Scientist: The target is a DUF192 domain-containing protein from Leptolinea.

Its sequence is: MRVVKITNLSNTSSIPLELGICSNFISRLRGLMFTQSIPMDGGHFFINPSEDRINSAIHMFFMEIDLAIIWLDSAGKVVDKIYANRWKTLAAPCKNARYIIETHPDRLREYNCGDVLEIKYE

The starting nanobody, numbered sequentially along its chain, is: QVQLVESGGGLVQAGGSLRLSCAASGNILSIYIVGWYRQTPGSQRELVATIINVDNNYAGNTNYVDSVKGRFTISGDNAKNTVYLQMSSLKPEDTAVYYCNLVALDLRELKYYNYWGQGTQVTVSS

All structures and binding effects here are computed rather than measured.

What does N101S in CDR3 do?

Colleague: It is predicted to stabilize the complex, so this candidate becomes the parent sequence. Serine touches the target's F62, as asparagine does. Elsewhere, binder Y37 gains a hydrogen bond to target W87, binder W116 meets that same tryptophan, and binder T50 reaches target M33. The smaller side chain may let its neighbors settle closer.

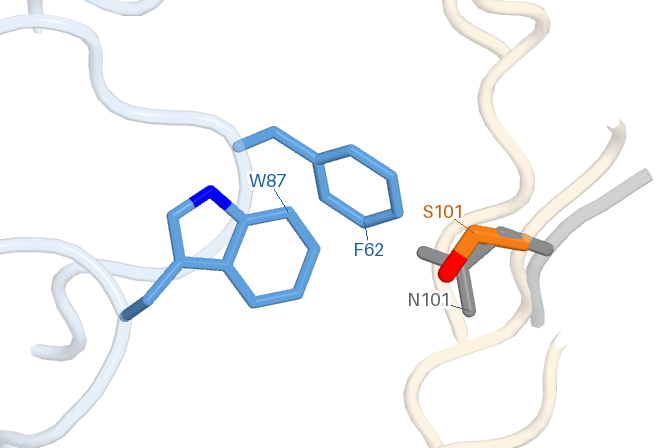
N101S beside target F62 and W87, with the old side chain gray, the new one orange and target residues blue. Dashes in these pictures mark polar contacts in a single prediction; a bond that most other predictions lack is treated as absent in the text.

Scientist: And L105I, further along CDR3?

Colleague: That candidate is a poorer predicted binder. Isoleucine keeps leucine's contacts with target H59 and F61 and adds L90, so the contacts don't explain the drop. Leucine stays.

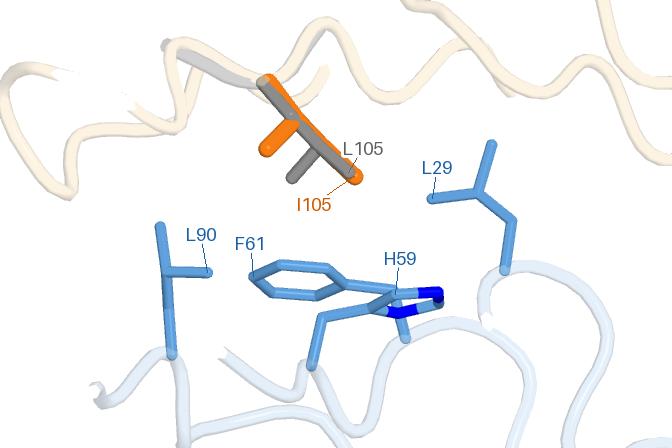
L105I with target L29, H59, F61 and L90.

Scientist: What about I52D in CDR2?

Colleague: Predicted binding is much weaker. Isoleucine lies against target I26, L29 and R30, whereas aspartate keeps only R30, through a salt bridge. The binder's I33, T50 and Y37 also lose their links to target M33, F34 and W87, respectively. An ion pair apparently cannot replace nonpolar packing on this helix.

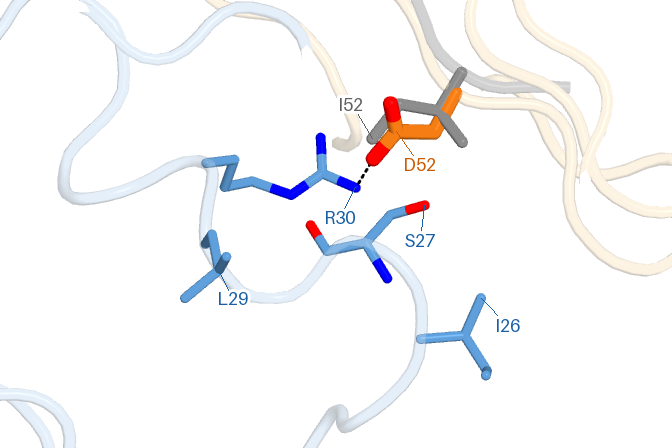
I52D with target I26, S27, L29 and R30.

Scientist: How does L110S in CDR3 fare?

Colleague: It scores far below the parent sequence in the predictions. Leucine rests on the target's A92, and with serine the binder has no reliable placement. A small polar group probably cannot provide the hydrophobic cover this target loop favors.

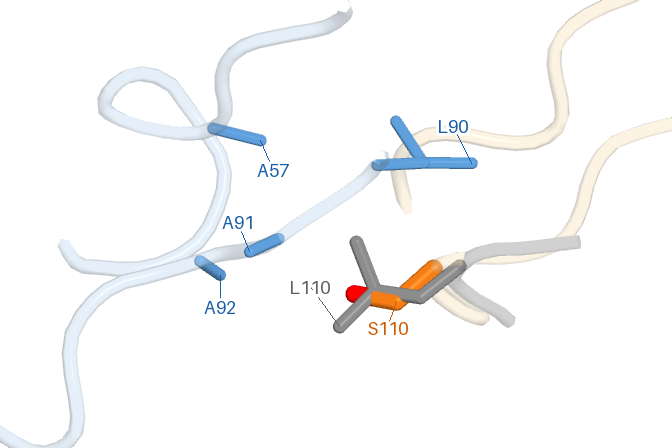
L110S with target A57, L90, A91 and A92.

Scientist: What happens with I33D in CDR1?

Colleague: It is predicted to be strongly deleterious. Isoleucine sits against target M33 and F62, while the aspartate candidate yields no trustworthy arrangement. Stripping water from a charge beside those nonpolar side chains is likely costly.

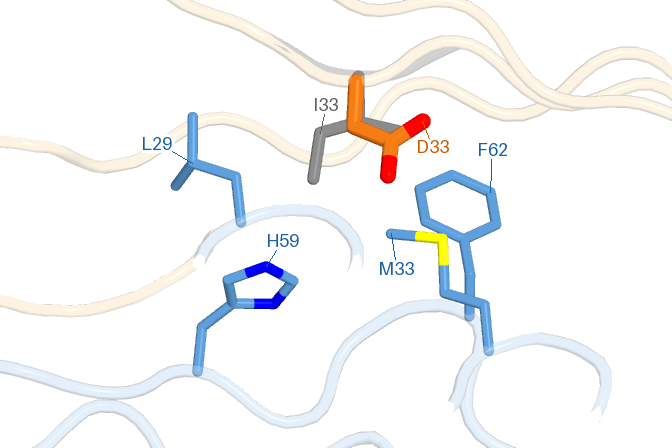
I33D laid onto the parent's pose, with target L29, M33, H59 and F62.

Scientist: And I33V at the same position?

Colleague: Predicted binding is again far weaker. Valine is just one carbon shorter, yet the fit against target M33 and F62 gives way to an uncertain pose. That suggests size matters here as well as hydrophobicity.

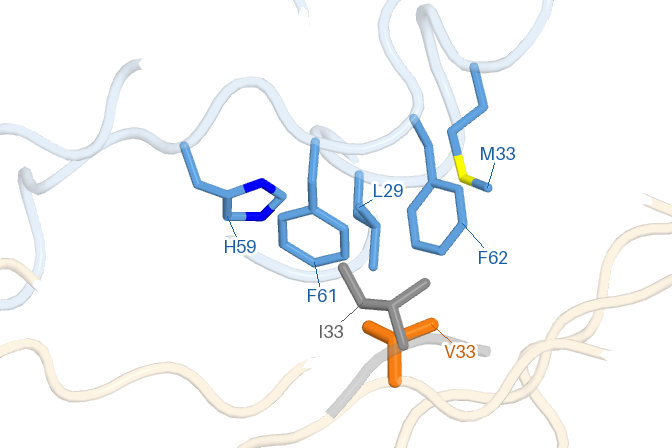
I33V with target L29, M33, H59, F61 and F62.

Scientist: What does V54P do in CDR2?

Colleague: It is predicted to destabilize the complex. Valine touches target F25, but proline makes no consistent contact. Although binder Y58 picks up target I26, binder L107 loses target F25 and the hydrogen bond from binder Y37 to target W87 disappears. Proline's constrained backbone may reshape the loop.

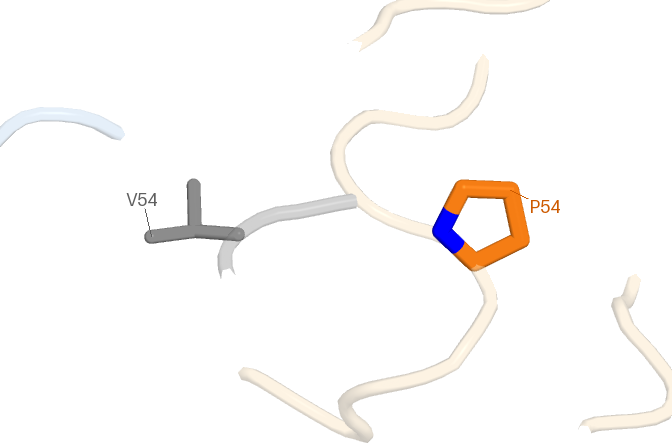
V54P, with the old binder laid onto the new pose and no target residue close enough to draw.

Scientist: How about Y112A in CDR3?

Colleague: This is a better predicted binder and becomes the parent sequence, carrying N101S with it. Tyrosine contacts target F61 and L90, whereas alanine retains only F61, and binder T50 loses target F62. Those losses don't explain the gain, though removing a bulky ring might relieve crowding.

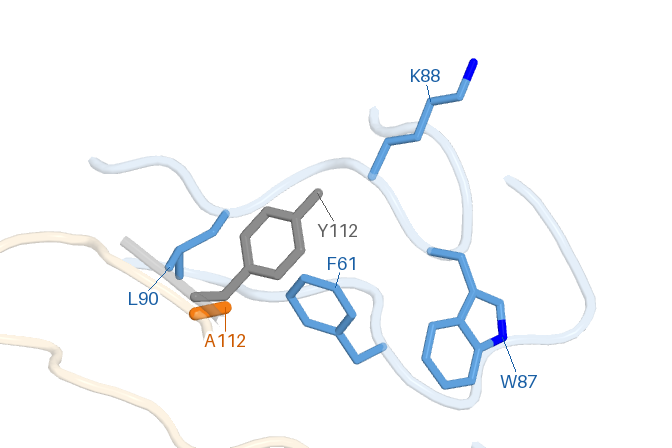
Y112A with target F61, W87, K88 and L90.

Scientist: What comes of L105M on that parent?

Colleague: It is predicted to be neutral, so leucine remains. Methionine holds on to target H59 but gives up F61. Meanwhile binder T50 regains target F62 and binder L110 reaches target A91, which may offset the loss.

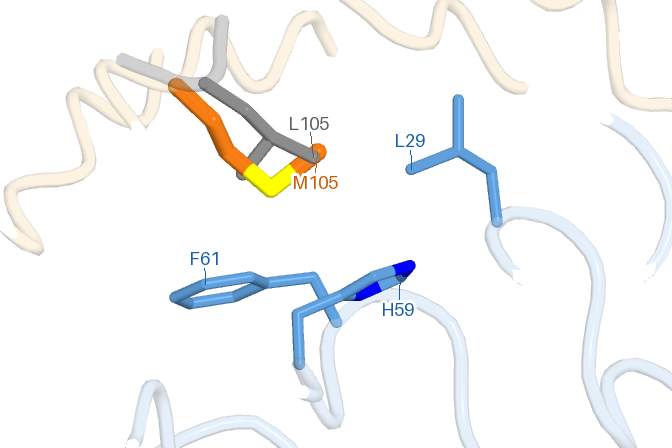
L105M with target L29, H59 and F61.

Scientist: And L110M?

Colleague: Predicted binding is essentially unchanged, and the parent sequence stands. Where leucine touches only target A92, methionine also reaches A57, L90 and A91. A flexible nonpolar chain seems acceptable here, but its wider reach brings no clear advantage.

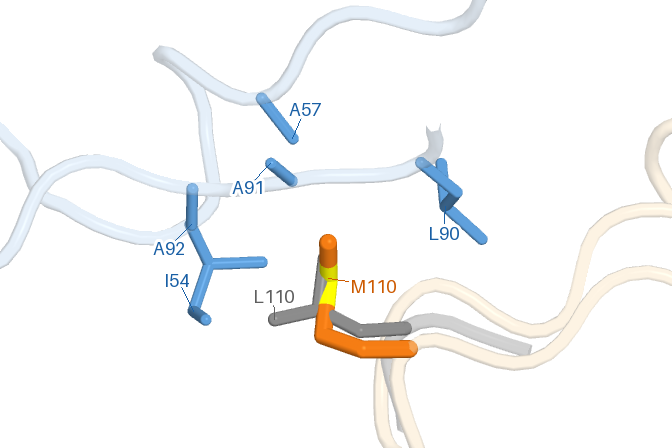
L110M with target I54, A57, L90, A91 and A92.

Scientist: What is the effect of A112H?

Colleague: In the predictions it scores below the parent sequence. Histidine contacts target F61 just as alanine does, and binder T50 recovers target F62. Since both histidine and tyrosine trail alanine, I infer that a ring fits poorly here.

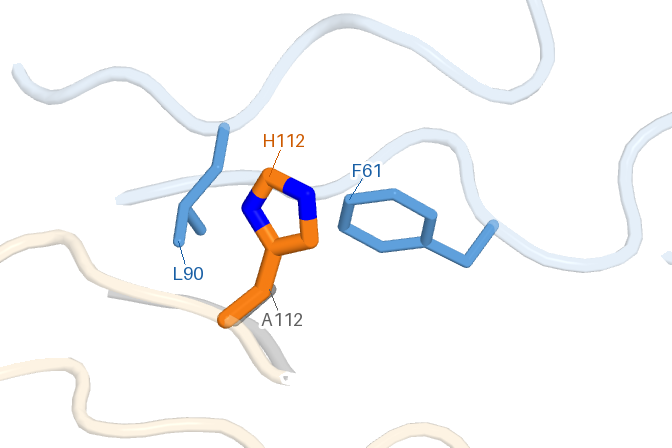
A112H with target F61 and L90.

Scientist: How does I33V behave now that the parent has A112?

Colleague: It is a poorer predicted binder, though the drop is smaller than before. This time valine keeps isoleucine's contacts with target M33 and F62, but nearby binder I31 loses target L29. The penalty seems to depend on the surrounding sequence, with isoleucine favored in both settings.

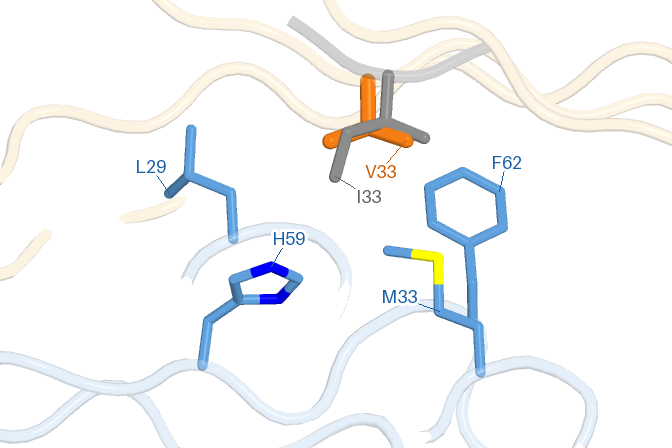
I33V with target L29, M33, H59 and F62.

Scientist: And the mutation I33R?

Colleague: It is predicted to destabilize the complex greatly. Isoleucine's packing against target M33 and F62 gives way to a pose too uncertain to interpret. Arginine is long and charged, and like aspartate it probably suits this nonpolar patch badly.

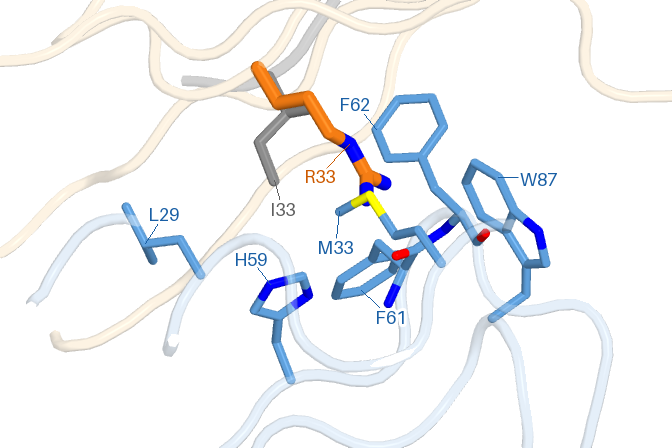
I33R laid onto the parent's pose, with target L29, M33, H59, F61, F62 and W87.

Scientist: What about L110F?

Colleague: Predicted binding is weaker. Phenylalanine preserves leucine's contact with target A92 and adds I54, so lost contact isn't the explanation. Given that methionine is tolerated and serine is not, the site may prefer a nonpolar chain more pliable than a ring.

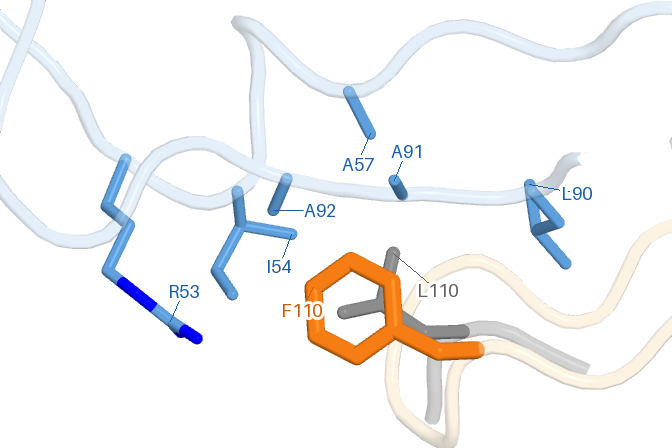
L110F with target R53, I54, A57, L90, A91 and A92.

Scientist: How does I33A compare?

Colleague: It is a far poorer predicted binder, with no dependable docking arrangement. A lone methyl group presumably leaves empty much of the space that isoleucine fills against target M33 and F62.

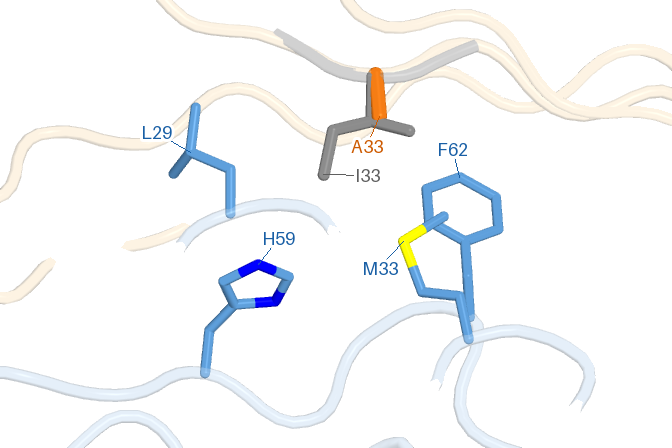
I33A with target L29, M33, H59 and F62.

Scientist: What does L107G do in CDR3?

Colleague: That mutation is predicted to be highly deleterious. Leucine leans on target F25, whereas glycine only grazes target I54. Removing the side chain uncovers the aromatic ring, and glycine may also loosen the binder's loop.

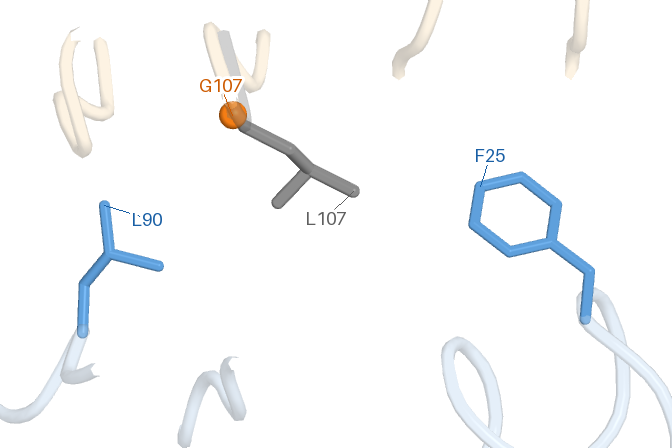
L107G with target F25 and L90.

Scientist: And I33F?

Colleague: Its predicted binding is much weaker. Phenylalanine keeps target M33 and F62 and adds L29 and H59, while binder T50 regains target F62. However, binder I52 loses target I26 and binder W116 loses target W87. The larger ring may gain its own contacts by pushing other parts of the interface apart.

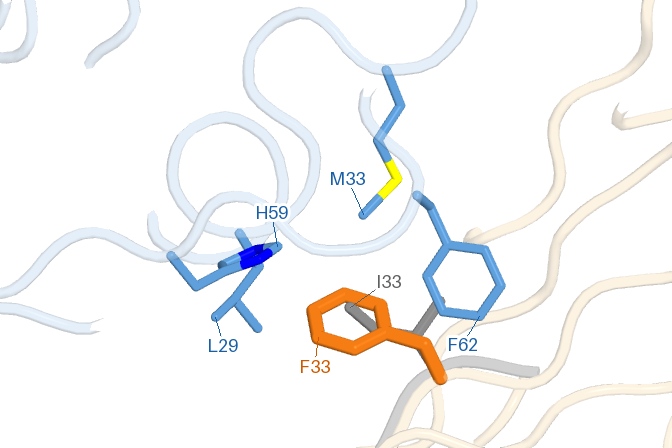
I33F with target L29, M33, H59 and F62.

Scientist: Which design comes out best overall?

Colleague: The one carrying N101S and Y112A. It is a far better predicted binder than the start, although confidence in its modelled interface is only moderate.

Its sequence is: QVQLVESGGGLVQAGGSLRLSCAASGNILSIYIVGWYRQTPGSQRELVATIINVDNNYAGNTNYVDSVKGRFTISGDNAKNTVYLQMSSLKPEDTAVYYCSLVALDLRELKAYNYWGQGTQVTVSS

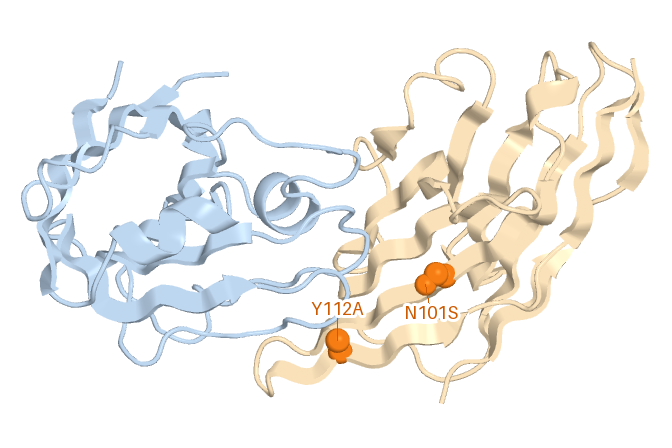
The final complex, with the target pale blue, the binder pale orange and the side chains that differ from the start as orange spheres.

Scientist: So what does this target want from a binder?

Colleague: The predictions favor closely fitted nonpolar side chains over two adjoining areas. On the target helix bearing F25, I26, L29 and R30, they favor keeping binder I52, V54 and L107, with I31 also in contact. On the target loops, binder I33 meets M33 and F62, and isoleucine outperforms every smaller, larger or charged replacement tried.

In the binder's CDR3, leucine or methionine suits position 105, by target H59, and position 110, by target A92. Small residues are favored at binder 101 and 112: serine by target F62 and alanine by target F61. Binder Y37, L47, T50, V103 and W116 also cover target aromatics among F34, F61, F62 and W87, though their importance is untested.

The predictions argue against charge at binder 33 or 52, proline at 54, isoleucine at 105, glycine at 107, serine at 110, and aromatic rings at 33, 110 or 112. Touching more target residues does not by itself improve predicted binding; matching each side chain's size and shape to its site appears to matter more.